The target is a (2Fe-2S)-binding protein from Actinomycetes, possibly just one domain of it.

Target sequence: MAHVLRQVTEDLILIAMGGRRVLAQADCPHRGGRLLFSHVNERTLRISCPLHLSSFDIVDGKVASGPACDPLRIHAVLPEEGELP

Starting nanobody, numbered sequentially along the chain: EVQLQASGGGLVQAGGSLRLSCAASGRTSSIKAMAWFRQAPGKEREFVTAIILDIGYRSYTDSVKGRFTISRDNAKNTVYLEMNSLKPEDTAVYYCATRTPWNPRPITDEGLYDYWGQGTQVTVSS

Structure prediction before any mutation:
């Protein structure tokens, strides 16, 4: 399986894995860790911030684990086919 | 509040071209994406194309790729749909739509869009 984490703007990161393509906030909602440097779990579709290990479901942004209380904000869900931003 | 005015429809022969316009007014600075949908007689409304305004990302349904182009005019809060090589199956009312809040729905899902224009009729004769 392959995944893509790509900084698209200062505020937006592309997360592409498991057939999903999501534009989300680039900074962790907990304390602003740069999600570009996250660990991803392609089986669970989760991204984990490297600072305090908050993790988020990329399908709906919900907190999966860790200290974060606020969900990851999803800016857009892109089609599964076509070019990436 | 955002108001949308779609225009530019008409009758054209197969192989012809049209350019649709969607002008936004009101609280336009909050618009994050604009899209075109269409509804043919007796069919459900379907996604045609969208643009994510802050990054210029464009998506097209397969049946219009290579024939239709979405673009924007930054100065006028307007998006355009250039339609070339038109076919009778493109006949429909074309609606423009916008989205403002964060929302985890796909950009192809009509439920993502908060504000809709009245639509403009495109008729392609064979």

The structures here were modeled, so every effect on binding is a prediction and none is a measurement.

## Candidate 1: position 102

The first edit was W to Y at position 102, in the binder's CDR3, where the tryptophan lay against target residues R73, I74 and H75. Predicted affinity was essentially unchanged, and the starting design remained the parent. The tyrosine kept only the R73 contact, which suggests that a smaller aromatic ring was enough here.

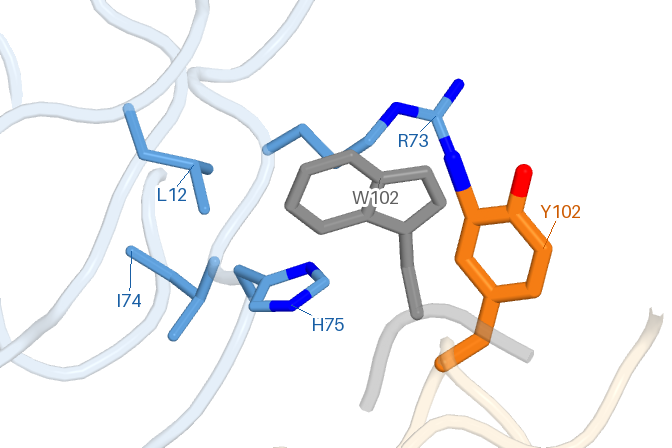
W to Y at position 102 near target L12, R73, I74 and H75, with the old side chain in gray, the new one in orange and target residues in blue. These views use one predicted model apiece and draw its polar contacts as dashes; the text follows the consensus of the predictions, so the two can differ.

## Candidate 2: positions 52, 99, 105 and 107

This candidate combined I to L at position 52, R to Y at 99, R to S at 105 and I to L at 107. In CDR2, I52 grazed the target's L23, H75, A76 and L78. In CDR3, R99 hydrogen-bonded to the backbone of target H75, R105 brushed V77, and I107 made a backbone-to-backbone hydrogen bond with V77 while resting on P79.

The set came out far behind in the prediction and was dropped. It gave no reliable docked structure. Losing the R99 hydrogen bond is a plausible cause, but the four edits cannot be separated.

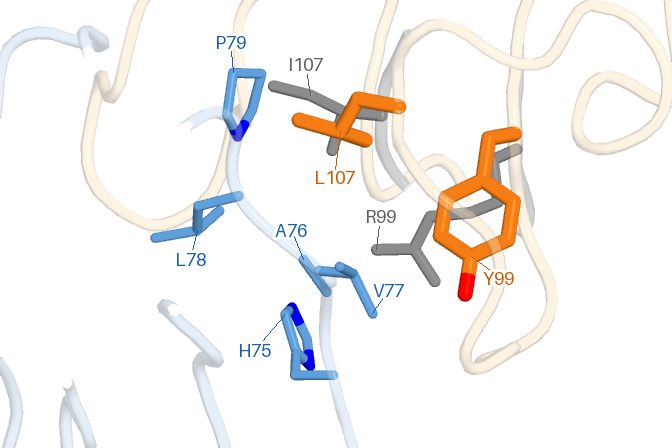
I to L at position 107 and R to Y at position 99, with target H75 through P79.

## Candidate 3: position 104

P to W at position 104 replaced a CDR3 proline that sat against target I74. This was predicted to impair binding severely, and the parent was kept. The model could not place the variant with confidence. Proline restricts the backbone, so the loop may have lost its shape, and the bulky indole may also have been hard to accommodate.

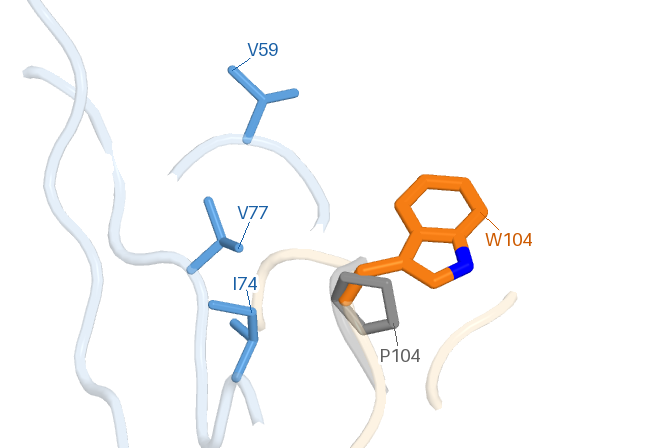
P to W at position 104, overlaid on the parent's pose, with target V59, I74 and V77.

## Candidate 4: position 54

D to N at position 54 changed a CDR2 aspartate that lightly touched target L12 and H75. The candidate scored level with the parent in the prediction and was not adopted. The asparagine only skimmed L12. Apparently the negative charge mattered little to a short side chain so loosely engaged.

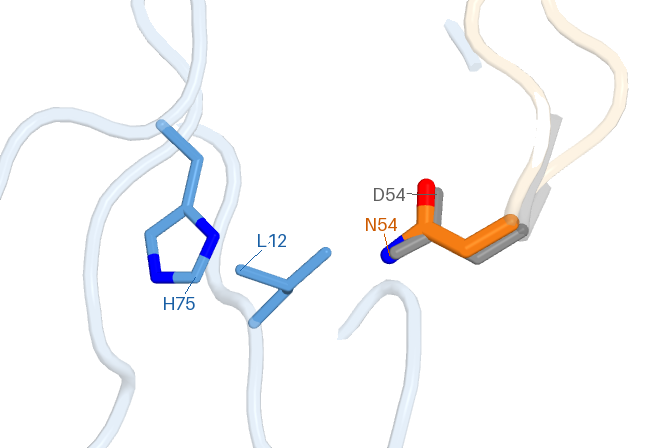
D to N at position 54, beside target L12 and H75.

## Candidate 5: position 106

Next came P to G at position 106, where the CDR3 proline packed against target V77. Predicted affinity was much lower, so the parent stayed. No dependable binding mode emerged. Glycine removes a nonpolar surface and frees the backbone, probably a costly pairing right before I107 and its backbone hydrogen bond to the target.

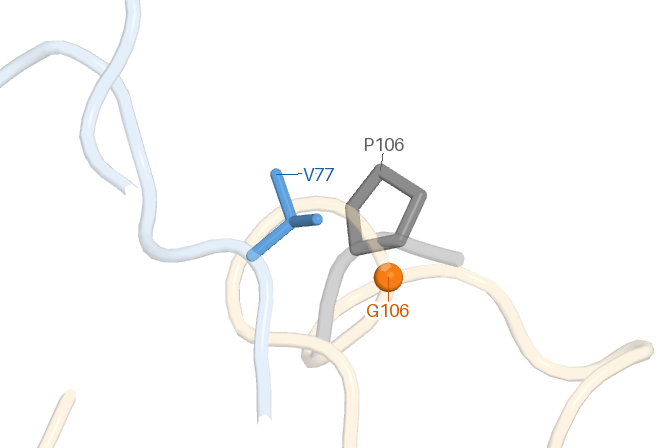
P to G at position 106, overlaid on the parent's pose, with target V77.

## Candidate 6: position 32

In CDR1, K to L at position 32 replaced a lysine lying against target H75. The variant scored below the parent in the prediction and was set aside. Its placement on the target was uncertain. Leucine is shorter, branched and uncharged, so the lysine's reach or its charge may have been useful.

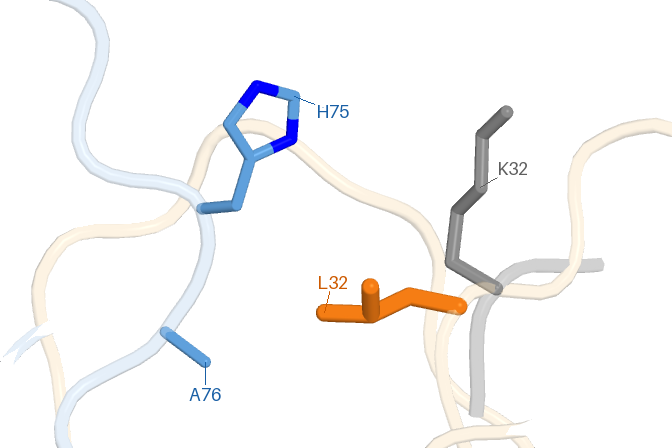
K to L at position 32, near target H75 and A76.

## Candidate 7: position 108

T to Y at position 108 enlarged a CDR3 residue that made only slight contact with target P79. The edit was predicted to impair binding and was not kept. Without a trustworthy model of the complex, the cause is unclear, although a large ring might crowd the neighboring I107 where it meets the target.

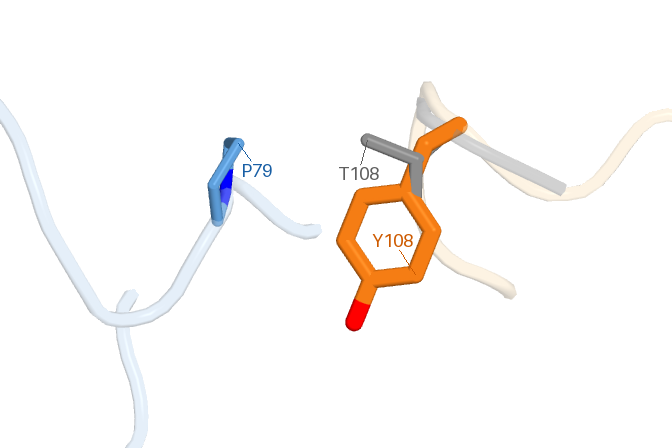
T to Y at position 108, overlaid on the parent's pose, with target P79.

## Candidate 8: positions 52, 54, 102 and 103

The edits were I to V at position 52, D to Q at 54, W to Y at 102 and N to S at 103. On the target, I52 grazed L23, H75, A76 and L78, while D54 skimmed L12 and H75. W102 covered R73, I74 and H75, and N103 just reached I74.

This candidate came out ahead in the prediction and became the parent, carrying all four edits forward. V52 lightly touched target L23 and L78, Q54 packed against L12, and Y102 retained the tryptophan's partners. S103 formed a backbone-to-backbone hydrogen bond with target I74.

Nearby, binder I55 gained contact with target L23. Binder Y57 gave up its hydrogen bond to the E83 backbone and its P85 contact, instead packing on P79 and bonding to its backbone, while binder S59 lost P79. The longer glutamine and the added backbone pairing may have helped, but no single edit can take the credit.

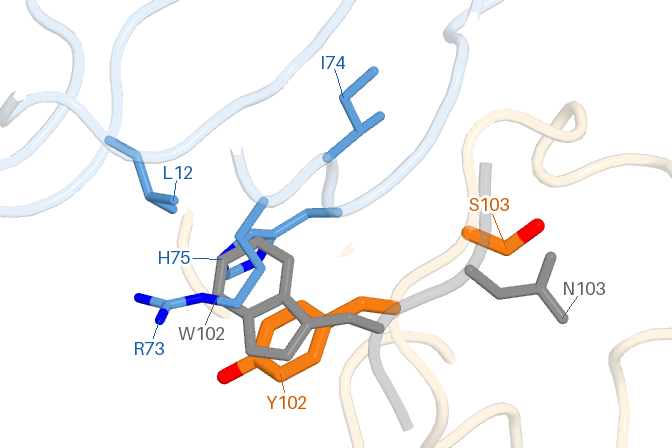
W to Y at position 102 and N to S at position 103, with target L12, R73, I74 and H75.

## Candidate 9: position 99

R to K at position 99 swapped the CDR3 arginine that hydrogen-bonded to the backbone of target H75. Predicted affinity was higher, and this became the new parent. Lysine kept the same bond. Binder V52 now packed on target A76, Q54 hydrogen-bonded to T9, and I55 reached P85, although Y57 lost its bond to the P79 backbone and its contacts with G82 and L84. A slimmer positive group may have preserved the anchor while letting CDR2 settle more favorably.

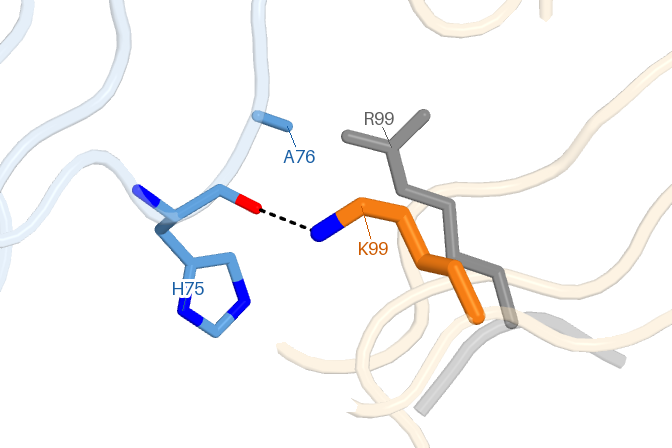
R to K at position 99, beside target H75 and A76.

## Candidate 10: positions 52, 54, 55 and 57

CDR2 received V to G at position 52, Q to V at 54, I to P at 55 and Y to F at 57. In the parent, V52 rested on target A76, and Q54 bonded to T9 and lay against L12. I55 contacted the target's V8, L23 and P85, while Y57 covered L78, P79 and P85.

The combination scored far below the parent in the prediction and was discarded. No convincing complex was found. Valine cannot make glutamine's side-chain hydrogen bond, and glycine and proline could both reshape the loop, so there are several possible causes.

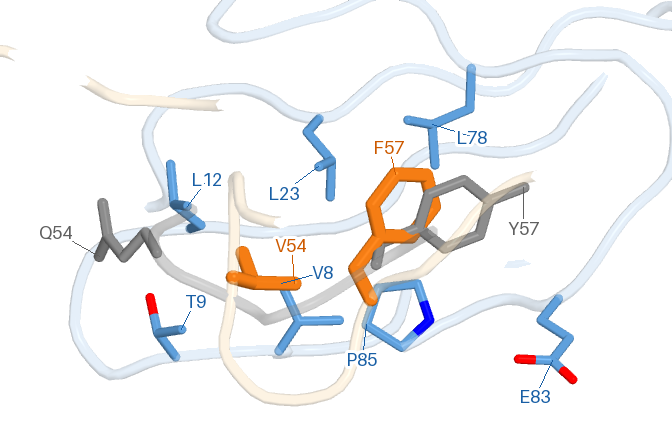
Q to V at position 54 and Y to F at position 57, with target residues including T9, L12, L78 and P85.

## Candidate 11: positions 55, 57, 59 and 103

Here the edits were I to M at position 55, Y to F at 57, S to R at 59 and S to T at 103. I55 had been touching target V8, L23 and P85, and Y57 target L78, P79 and P85. S59 was again against target P79, and S103 paired with the I74 backbone.

Predicted affinity was much lower, leaving the parent in place. The binding mode was unresolved. Arginine may have been too large beside P79, or threonine's branch may have disturbed the backbone pairing. Phenylalanine at 57 also appeared in candidate 10, but it was never tested alone.

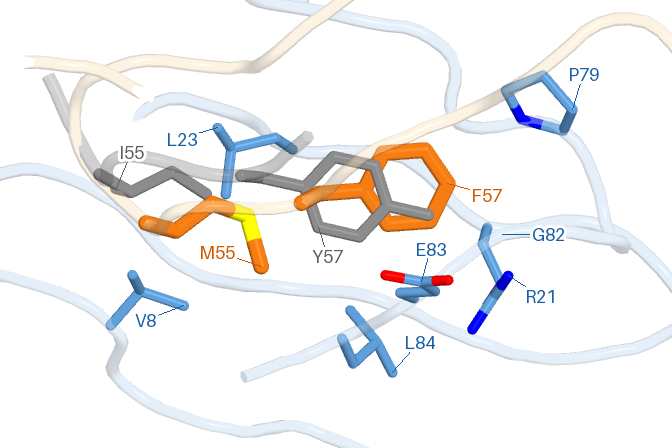
Y to F at position 57 and I to M at position 55, with target residues including V8, L23, P79 and E83.

## Candidate 12: position 57

Y to S at position 57 removed the CDR2 ring that lay across target L78, P79 and P85. The candidate came out behind in the prediction and was not retained. Serine made only glancing contact with target L78 and E83. Binder I55 also lost target V8, and binder P106 lost V77. The ring probably both covered this nonpolar patch and steadied the wider interface.

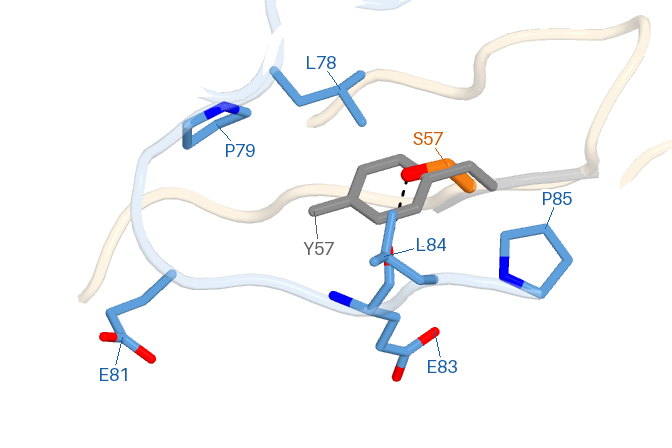
Y to S at position 57, with target residues including L78, P79, E83 and P85.

## Candidate 13: position 52

V to I at position 52 restored the starting residue in place of a valine that contacted target A76. The reversal was predicted to impair binding, so valine stayed. Isoleucine packed on target L23 instead. Binder Y57 lost P79 and regained its bond to the E83 backbone, and binder Y102 picked up H75. The extra carbon seems to have shifted CDR2 unfavorably. This isolates a preference for valine over isoleucine, at least in this parent.

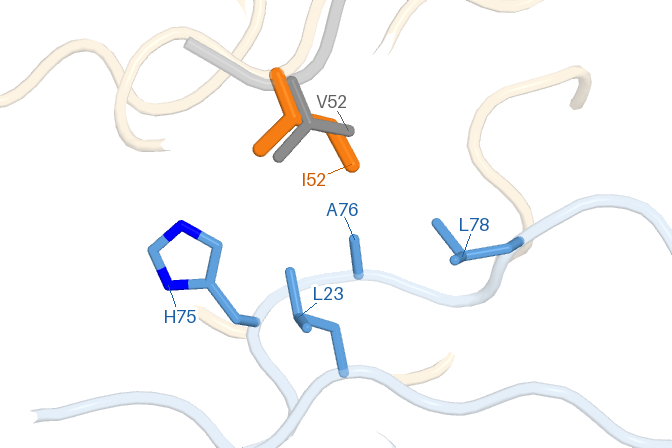
V to I at position 52, among target L23, H75, A76 and L78.

## Candidate 14: position 102

Y to K at position 102 replaced the ring that packed against target R73 and I74. In the prediction it scored well below the parent, a large drop, and it was rejected. The model found no firm placement. Tryptophan and tyrosine had performed alike, so the site probably needs a broad aromatic surface, and lysine may also have been repelled by R73.

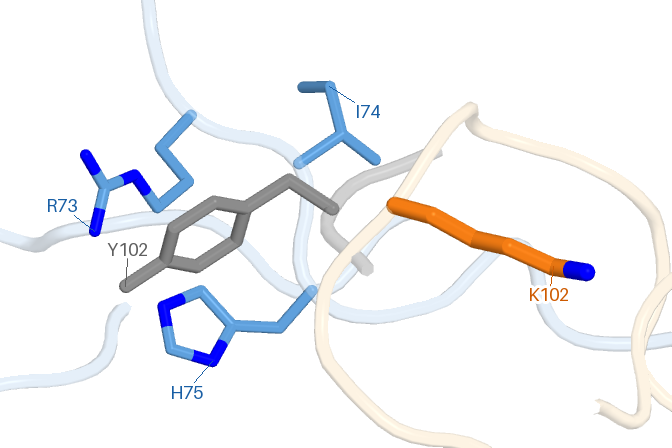
Y to K at position 102, beside target R73, I74 and H75.

## Candidate 15: position 32

K to N at position 32 shortened the CDR1 side chain resting on target H75. Predicted affinity was lower, and lysine was retained. Asparagine still packed on H75, so the contacts do not explain the loss. Since leucine also fell behind, length or positive charge may matter more here than simply touching the histidine.

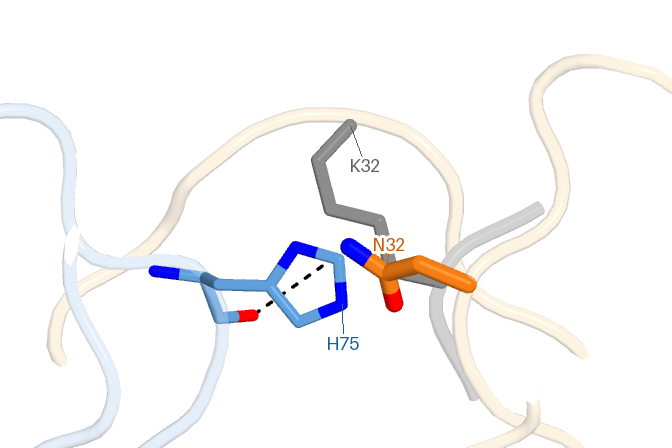
K to N at position 32, next to target H75.

## Candidate 16: position 104

P to G at position 104 removed a proline that, in this parent, sat against target D60. The variant came out far behind in the prediction and went no further. Glycine only brushed target V59, I74 and V77. Binder Y102 gained H75, while binder V52 lost A76. With both a large and a tiny replacement faring badly, proline's control of the loop shape is the likeliest common explanation.

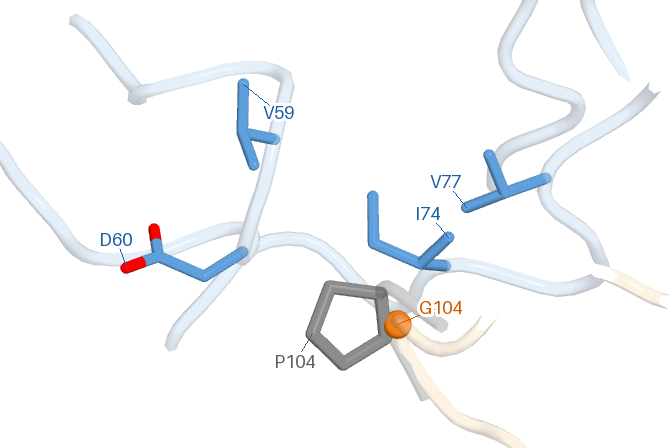
P to G at position 104, with target V59, D60, I74 and V77.

## Candidate 17: positions 57, 102, 104 and 105

This candidate carried Y to W at position 57, Y to R at 102, P to E at 104 and R to M at 105. On the target, Y57 covered L78, P79 and P85, and Y102 lay on R73 and I74. P104 met target D60, and R105 grazed V77.

Together the edits were predicted to impair binding greatly, and none was kept. No credible docked arrangement resulted. The set removed a ring and a proline that had each mattered in single edits, and it risked placing like charges near target R73 and D60. It therefore says little about tryptophan at 57 or methionine at 105.

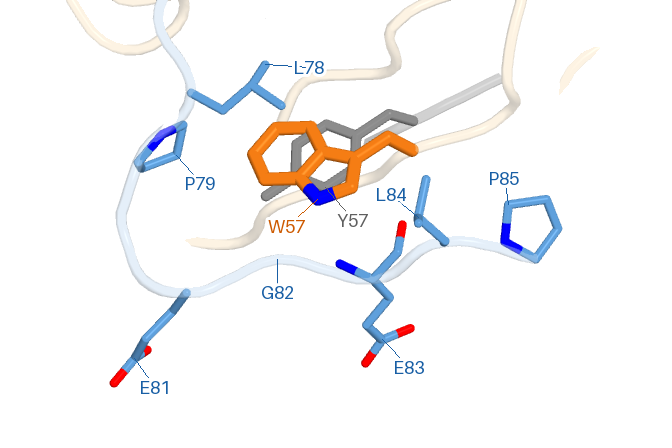
Y to W at position 57, with target residues including L78, P79, E83 and P85.

## Candidate 18: position 112

L to A at position 112 trimmed a CDR3 residue that had no consistent contact with the target. It scored above the parent in the prediction and was carried forward. Alanine made no stable contact either, and binder V52 lost its packing on target A76. The contacts do not account for the gain, though an indirect effect on how CDR3 folds is possible.

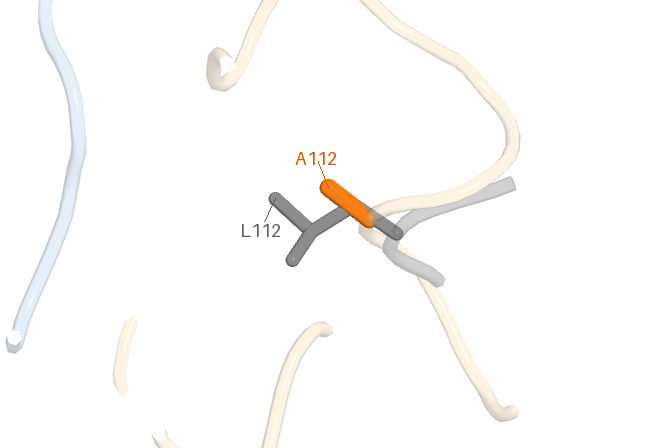
L to A at position 112, with no target residue close enough to be drawn.

## What the predictions favor

Candidate 18 was the best design overall, with a confidently modeled interface and a predicted affinity far higher than the start. It carried V52, Q54, K99, Y102, S103 and A112.

Final sequence: EVQLQASGGGLVQAGGSLRLSCAASGRTSSIKAMAWFRQAPGKEREFVTAIVLQIGYRSYTDSVKGRFTISRDNAKNTVYLEMNSLKPEDTAVYYCATKTPYSPRPITDEGAYDYWGQGTQVTVSS

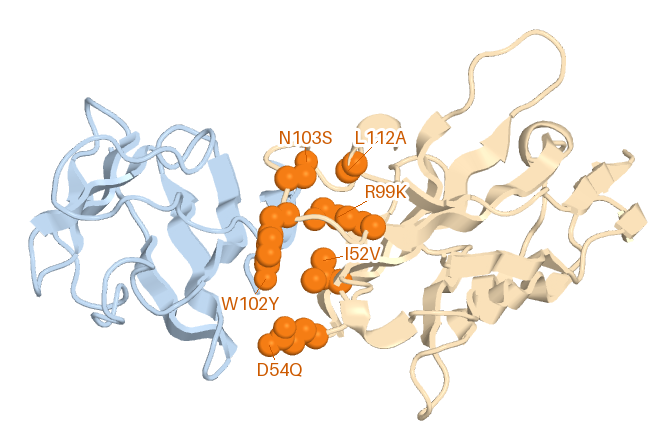
The final complex, with the target in pale blue, the binder in pale orange and the side chains that differ from the start as orange spheres.

The predictions favor a CDR3 that follows the target from R73 to P79 and hydrogen-bonds to its backbone. In the final model, binder S103 paired with I74, I107 paired with V77, and K99 bonded to the H75 backbone. Lysine was preferred to arginine at 99, and an aromatic ring suited 102, against target R73 and I74. Proline was favored at both 104, whose backbone bonded to target R20, and 106, which rested on V77. In CDR1, lysine at 32 was the best residue tried against target H75.

For CDR2, the models favor nonpolar coverage, with I55 on target V8, L23 and P85, Y57 on L78, P79 and P85, and a compact valine at 52. Q54 added hydrogen bonds to target T9 and D11 while packing on L12, although its contribution was never isolated. Binder S59, I107 and T108 surrounded target P79, and away from the contacts alanine was preferred to leucine at 112.

The predictions argue against replacing either proline, putting a positive side chain in place of the ring at 102, shrinking 57 to serine, shortening and neutralizing the lysine at 32, or adding a bulky ring at 108.